Target, an Nlp family transcriptional regulator from Hyphomicrobiales: MHEADILAAVRKSDFRFLPAIAQRYGVTDVALRASFKRPQLRAEKAISKALKIPLHILWPERWSPTGERLVRRGRTAKRAA

Starting antibody Fv: VH: QVQLVQSGAEVKKPGSSVKVSCKASGYNFRLSTIEWVRQAPGQGLEWMGIIVTINGKTDYNQRFKGRVTITADESTSTAYMELSSLRSEDTAVYYCAREGYGYDEYDSLWGQGTLVTVSS VL: DIVMTQTPLSLSVTPGQPASISCRSSQSLLSLYGGSFLHWYLQKPGQSPQLLIYEVSNRASGVPDRFSGSGSGTDFTLKISRVEAEDVGVYYCMQSKQFPLTFGQGTKLEIK

Predicted complex (target, then binder):
């Protein structure tokens, strides 16, 4: 989904705003905002639960339909040394 | 009531096709997936494929080599599985399912199954 | 394809006794960020399969706490602490790590 559509869904939800989602699911508002620009595992799960929208619909480039994570931290860092 | 209701049992001849329907109710069909799984008599479960209902994207088990086609009609909240070039070994109960595997808010939900018998 | 191998294929248990079912995958089911994409289903006689345990150890809604799962990577176990008559049926492990999704052969649980 496009970022604007996700934010609209948040506005229409019982939470209405990102800080309420942050409080409910124990993630930071910064992480929630960052999730629109880059992979943020815990924040993505929190948004999915808050909106009742599957992860693979919210972020089809990041999640398979069966819940596998499609993106890696630091794709340019082939060796973590 | 949240449920998946499948079409009735069918008897088919070898070489023909079958199209099984799976009607969803009580949840947001558009924001989900539908998977198809079959079970031959006395045998285990075999995954056939999946459709993401909002965009129609599919992934199939290559074992069926293009004989399976999964579609969804949002206007009727119905998914379909069509299996072509039927053989006797395609005799099975065919299930539709909506799964989340714990990664979304949807509980696991299975249809009642549809017996397809392929016999000459 | 990831091959899922269950042992035993048949299990006969006295009511109130524990049961254990093993599942082994031909490839690691570990996700990129931890956890494993291994699930357990129960198919009771004459019924559709139902999800029992998801992601190794999480009980699905309404599943009693006598069911527990463990394991990591390629080796997984389902345990029933005290088997009851309603637990009879065929238990399947299933992987959702990669397409095609694959099931184990099934373990038939019966009451002695």
């Amino acid at each position: 989904m496009h970022e604007a559509d996700i934010l609209a869904a948040v506005r229409k939800s019982d939470f209405r705003f990102l800080p309420a989602i942050a409080q409910r699911y124990g993630v930071t508002d910064v992480a929630l905002r960052a999730s629109f620009k880059r992979p943020q595992l815990r924040a993505e799960k929190a948004i999915s639960k808050a909106l009742k929208i599957p992860l693979h619909i919210l972020w089809p480039e990041r999640w398979s339909p069966t819940g596998e994570r499609l993106v890696r931290r630091g794709r340019t860092a082939k060796r973590a040394a | 009531q949240v449920q998946l209701v499948q079409s009735g049992a069918e008897v088919k001849k070898p070489g023909s096709s079958v199209k099984v329907s799976c009607k969803a109710s009580g949840y947001n069909f558009r924001l989900s997936t539908i998977e198809w799984v079959r079970q031959a008599p006395g045998q285990g479960l075999e995954w056939m494929g999946i459709i993401v209902t909002i965009n129609g994207k599919t992934d199939y088990n290559q074992r069926f080599k293009g004989r399976v086609t999964i579609t969804a009609d949002e206007s009727t909240s119905t998914a379909y599985m069509e299996l072509s070039s039927l053989r006797s070994e395609d005799t099975a109960v065919y299930y539709c399912a909506r799964e989340g595997y714990g990664y979304d808010e949807y509980d696991s939900l299975w249809g009642q199954g549809t017996l397809v018998t392929v016999s000459s | 394809d990831i091959v899922m191998t269950q042992t035993p294929l048949s299990l006969s248990v006295t009511p109130g006794q524990p049961a254990s079912i093993s599942c082994r995958s031909s490839q690691s089911l570990l996700s990129l960020y931890g956890g494993s994409f291994l699930h357990w289903y129960l198919q009771k006689p004459g019924q559709s399969p139902q999800l029992l345990i998801y992601e190794v150890s999480n009980r699905a809604s309404g599943v009693p706490d006598r069911f527990s799962g463990s394991g990591s990577g390629t080796d997984f176990t389902l345990k029933i602490s005290r088997v009851e008559a309603e637990d009879v049926g065929v238990y399947y492990c299933m992987q959702s790590k990669q397409f095609p999704l694959t099931f184990g052969q099934g373990t038939k649980l019966e009451i002695k």

The site centers on a helical patch of the target, L55 to I57, and a loop stretch, P65 to R69. The antibody's heavy chain (HC) covers the helical patch and reaches the loop, where the light chain (LC) gathers around T66, E68 and R69. Antibody residues always carry HC or LC and are numbered sequentially along each chain; unprefixed residues are the target's.

All structures and binding effects here are computed, and only experiments could confirm them. Each candidate modifies the working design, the best so far, and its replacements are kept only if it improves on that design.

## Candidate 1

What happens with LC F37→S and LC S96→R?

Prediction: The pair is expected to reduce affinity. LC F37 lies against G67 and E68, while LC S96 touches T66 and forms a backbone hydrogen bond with it. The candidate yields no reliable pose, so a lost aromatic surface and crowding by arginine are only plausible explanations.

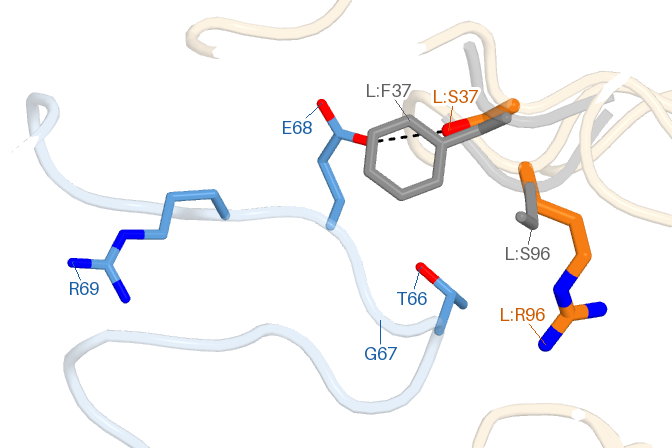
LC F37→S and LC S96→R near T66, G67 and E68, with old side chains gray, new ones orange and target residues blue. In every panel, a dashed line is a polar contact in that particular model; a bond that most other predictions lack is treated as absent in the text.

## Candidate 2

How do HC R30→K and HC Y101→K affect binding?

Prediction: They are expected to reduce affinity. HC R30 only grazes I57, whereas HC Y101 rests on T66. Lysine may be a poor substitute for that ring, but the new complex cannot be modelled with confidence.

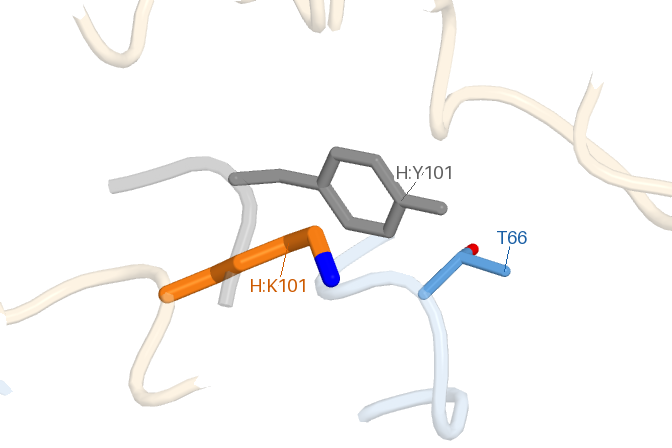
HC Y101→K beside T66.

## Candidate 3

What follows from HC Y101→Q with HC Y103→I?

Prediction: Reduced affinity is expected. In CDR-H3, HC Y101 meets T66 and HC Y103 contacts L55 and G67. Removing both rings probably strips packing from helix and loop alike, though no dependable pose confirms this.

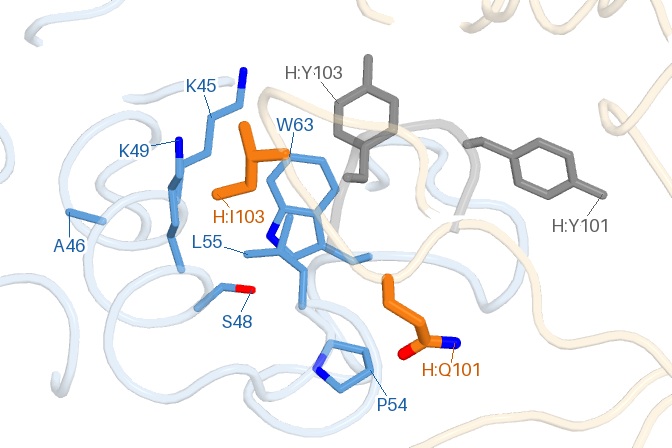
HC Y101→Q and HC Y103→I, with target residues including P54, L55 and W63.

## Candidate 4

What is the effect of HC N55→Y and HC D104→T?

Prediction: This combination is expected to enhance affinity greatly, and it becomes the working design. HC N55, in CDR-H2, has no stable contact. Its replacement packs against I57 and P60 and hydrogen bonds to the backbones of M1 and I57, a role suited to tyrosine's broad ring and terminal hydroxyl. HC T104 gives up the aspartate's contact with P54.

The pose also shifts: HC V52 gains I57 and HC Y103 trades G67 for P54, while HC L31 leaves I57 and HC Y106 leaves P54. The new tyrosine offers a plausible explanation, but the effects of the two replacements cannot be separated.

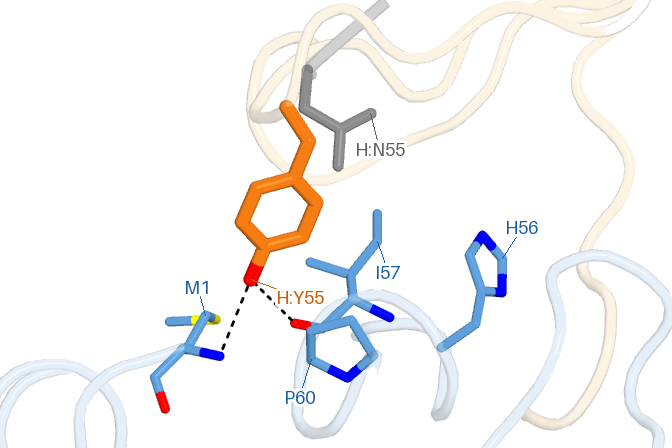
HC N55→Y among M1, H56, I57 and P60.

## Candidate 5

How does the design respond to HC L31→Y and LC S31→Q?

Prediction: Enhanced affinity is expected, so both join the working design. HC L31, in CDR-H1, now touches I53, and the larger tyrosine spans I53 and I57, apparently covering more hydrophobic surface. LC Q31 loses the serine's faint contact with E68.

As the pose adjusts, HC T33 switches from packing against H56 to hydrogen bonding with it, HC T104 meets P54 and HC E105 meets K52. HC Y103 leaves P54, and LC Y33 loses a hydrogen bond to the V71 backbone. Either replacement could contribute to the gain.

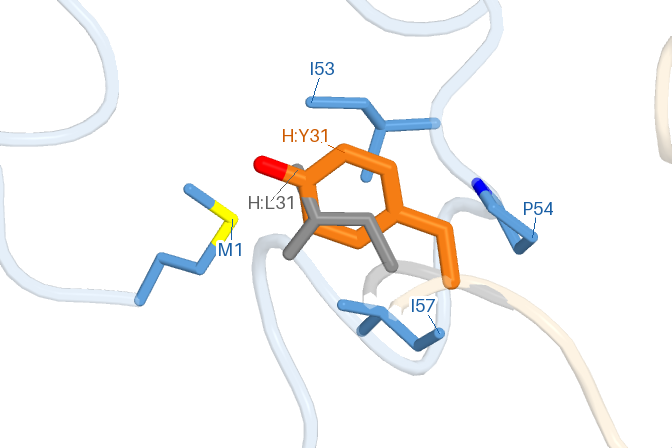
HC L31→Y near I53, P54 and I57.

## Candidate 6

What do HC Y106→L and LC Y33→D do?

Prediction: Together they are expected to reduce affinity. HC Y106 rests on P54 and hydrogen bonds to the K52 backbone; leucine merely brushes K52. LC Y33 contacts L41, R69 and R73 and bonds to the R73 backbone; aspartate only skims K45. A short acidic side chain seems unable to replace the ring's reach, even near arginines.

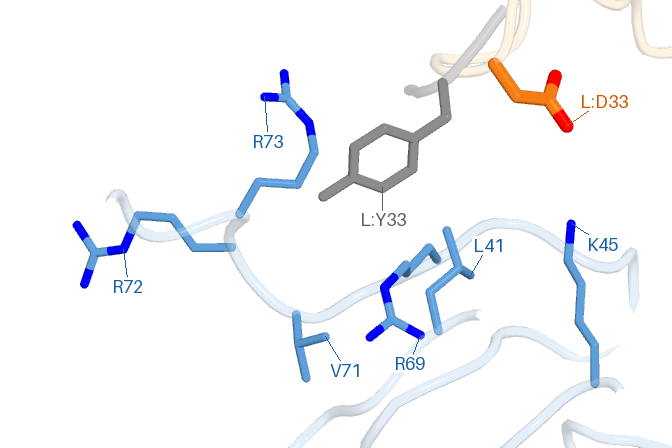
LC Y33→D with L41, K45, R69 and R73.

## Candidate 7

Where do HC T33→D and HC Y103→L lead?

Prediction: The expected result is reduced affinity. HC D33 keeps the hydrogen bond to H56 and adds packing there. HC Y103 contacts L55, H56 and G67 and also hydrogen bonds to H56, but leucine retains only G67, which may weaken the bridge between helix and loop. Elsewhere, HC Y31 loses I57 and LC L32 loses R69.

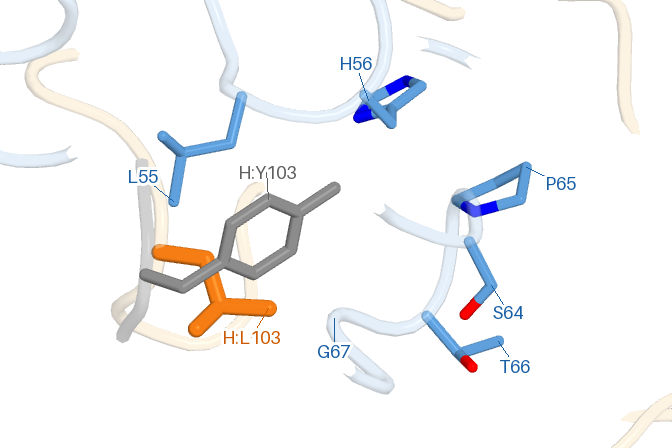
HC Y103→L beside L55, H56 and G67.

## Candidate 8

What if HC Y55→L is paired with LC F37→K?

Prediction: This is expected to reduce affinity sharply. Leucine maintains none of HC Y55's contacts with M1, I57 and P60, consistent with its shorter reach and missing hydroxyl. LC K37 scarcely reaches G67, where phenylalanine covers G67 and E68. The antibody shifts, gaining CDR-H3 contacts along I53 to L55, but HC T33 loses its bond to H56 and HC V52 its packing there.

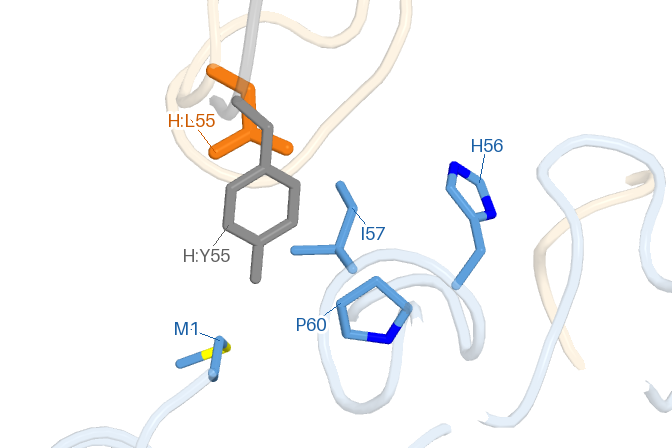
HC Y55→L near M1, I57 and P60.

## Candidate 9

How do HC R30→I and LC Y33→W fare?

Prediction: They are expected to reduce affinity. HC I30, like the arginine, only grazes I57. LC W33 lies against R69 and R72 but lacks tyrosine's contacts with L41 and R73, including the backbone hydrogen bond. The salt bridge from LC K97 to E68 also disappears. An aromatic ring alone may therefore be insufficient in this part of CDR-L1.

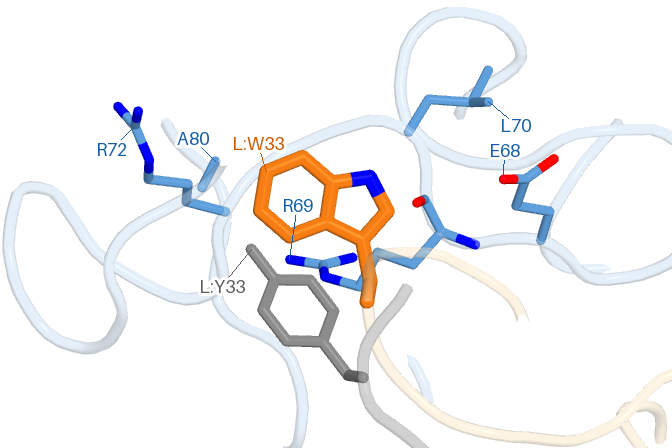
LC Y33→W near E68, R69 and R72, with the old binder overlaid on the new pose.

## Candidate 10

What comes of HC T104→I and LC L32→F?

Prediction: A reduction in affinity is expected. HC I104 leaves threonine's place on P54 for marginal contacts with S48 and L55, and LC F32 meets R72 instead of R69. Neighboring LC Y33 loses R73 and HC E105 loses K52, suggesting that the added bulk disturbs nearby contacts.

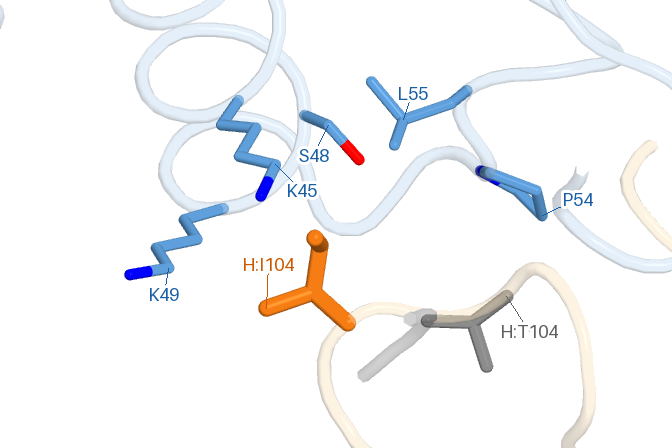
HC T104→I with S48, P54 and L55.

## Candidate 11

What happens when HC T33→D accompanies HC Y103→F?

Prediction: The pair is expected to reduce affinity. HC D33 again bonds to and packs against H56. Phenylalanine preserves HC Y103's packing and adds W63 and T66, but has no hydroxyl to bond with H56. That bond may matter, although the aspartate, shared with candidate 7, could be responsible in both cases.

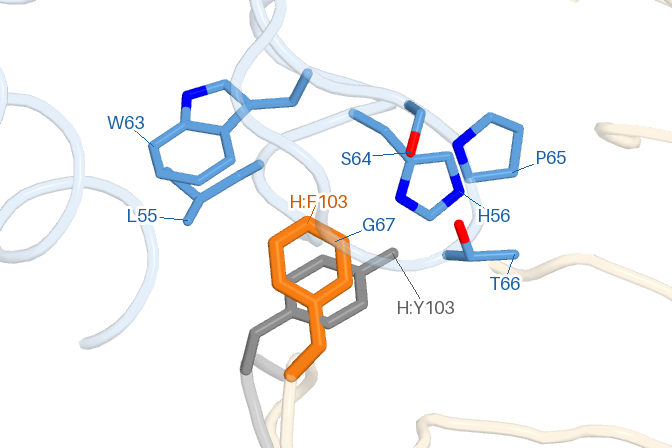
HC Y103→F among L55, H56, W63, T66 and G67.

## Candidate 12

How does binding change with HC Y31→N and LC K97→H?

Prediction: Greatly reduced affinity is expected. HC Y31 covers I53 and I57, and LC K97 forms a salt bridge with E68. Asparagine is small and polar, and histidine is mostly uncharged at neutral pH, so both interactions probably suffer. No trustworthy pose is available to check this.

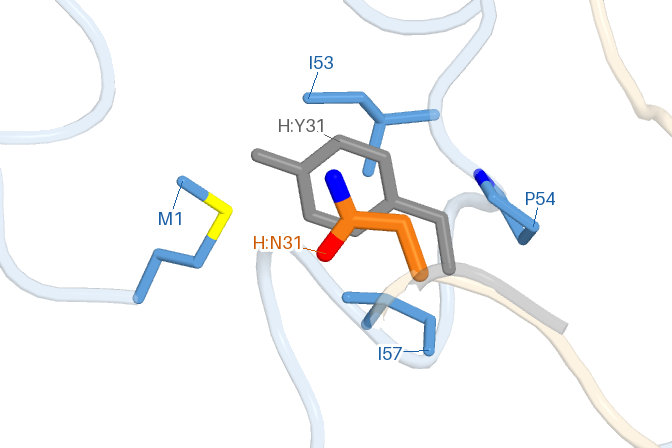
HC Y31→N near I53, P54 and I57.

## Candidate 13

What results from HC V52→Y and HC Y103→K?

Prediction: These replacements are expected to reduce affinity substantially. Compact HC V52 fits against H56, I57 and P65, where tyrosine may be too large. Lysine removes the HC Y103 ring from L55, H56 and G67. The new pose is too uncertain to show either effect.

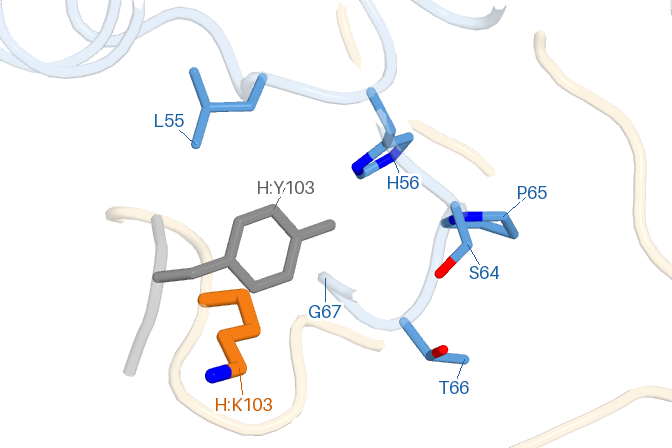
HC Y103→K beside L55, H56 and G67.

## Candidate 14

What about LC Q31→S together with LC S96→N?

Prediction: A large reduction in affinity is expected. LC Q31 has no lasting contact, and the restored serine just brushes E68. LC N96 keeps both the packing and the backbone hydrogen bond with T66, while LC L101 loses its contact there. Crowding is possible, but these modest changes do not explain so large an effect.

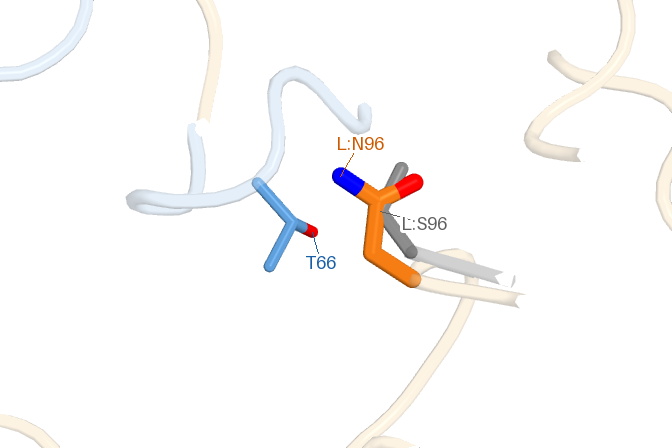
LC S96→N beside T66.

## Candidate 15

What is the outcome of HC T33→D with HC Y55→E?

Prediction: This candidate is expected to reduce affinity markedly. HC D33 still bonds to H56, but HC E55 hardly touches P60, losing tyrosine's packing and its bonds to the M1 and I57 backbones. HC V52 also loses P65. Glutamate seems ill suited to this nonpolar patch, although its effect is not isolated.

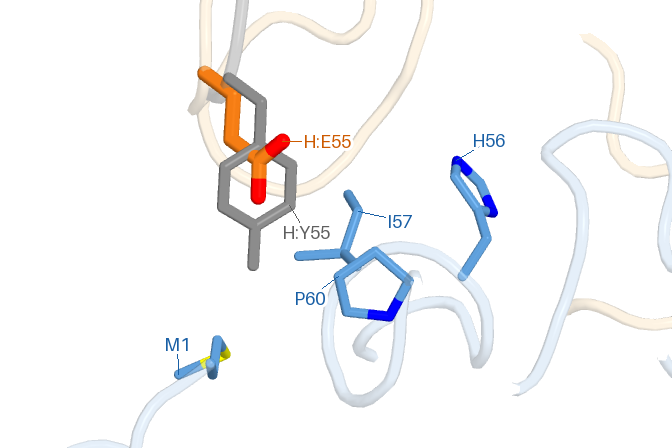
HC Y55→E near M1, I57 and P60.

## What the target favors

The best design is candidate 5, which carries HC L31→Y, HC N55→Y, HC D104→T and LC S31→Q. Together these are expected to enhance affinity greatly over the start, with moderate confidence in the modelled interface.

Final sequence: VH: QVQLVQSGAEVKKPGSSVKVSCKASGYNFRYSTIEWVRQAPGQGLEWMGIIVTIYGKTDYNQRFKGRVTITADESTSTAYMELSSLRSEDTAVYYCAREGYGYTEYDSLWGQGTLVTVSS VL: DIVMTQTPLSLSVTPGQPASISCRSSQSLLQLYGGSFLHWYLQKPGQSPQLLIYEVSNRASGVPDRFSGSGSGTDFTLKISRVEAEDVGVYYCMQSKQFPLTFGQGTKLEIK

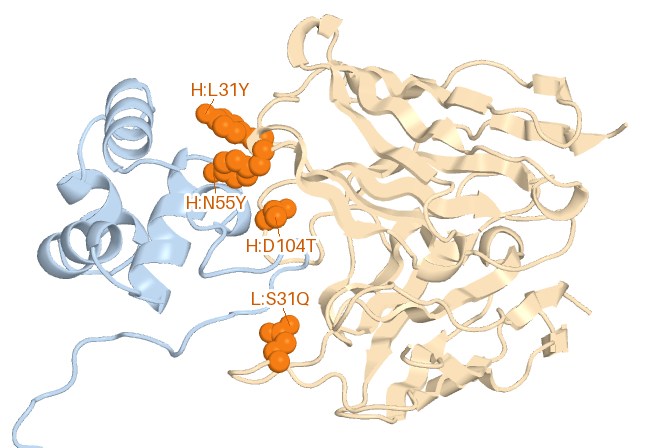
The final complex, with the target pale blue, the binder pale orange and side chains that differ from the start as orange spheres.

The predictions favor tyrosines that combine packing with hydrogen bonding: HC Y55 at M1, I57 and P60, HC Y103 around H56, HC Y106 at K52 and P54, and LC Y33 at L41, R69 and R73. They also favor aromatic cover from HC Y31 over I53 and I57, HC Y101 over T66, and LC F37 over G67 and E68. Compact side chains appear to suit HC T33, HC V52, HC T104 and LC S96, with a positive charge at LC K97 facing E68.

They argue against exchanging these rings for aliphatic, small polar or charged side chains, removing the bonding hydroxyls, or adding bulk near P54, P65 and T66. Because every candidate changes two residues, each preference for a single position remains an inference.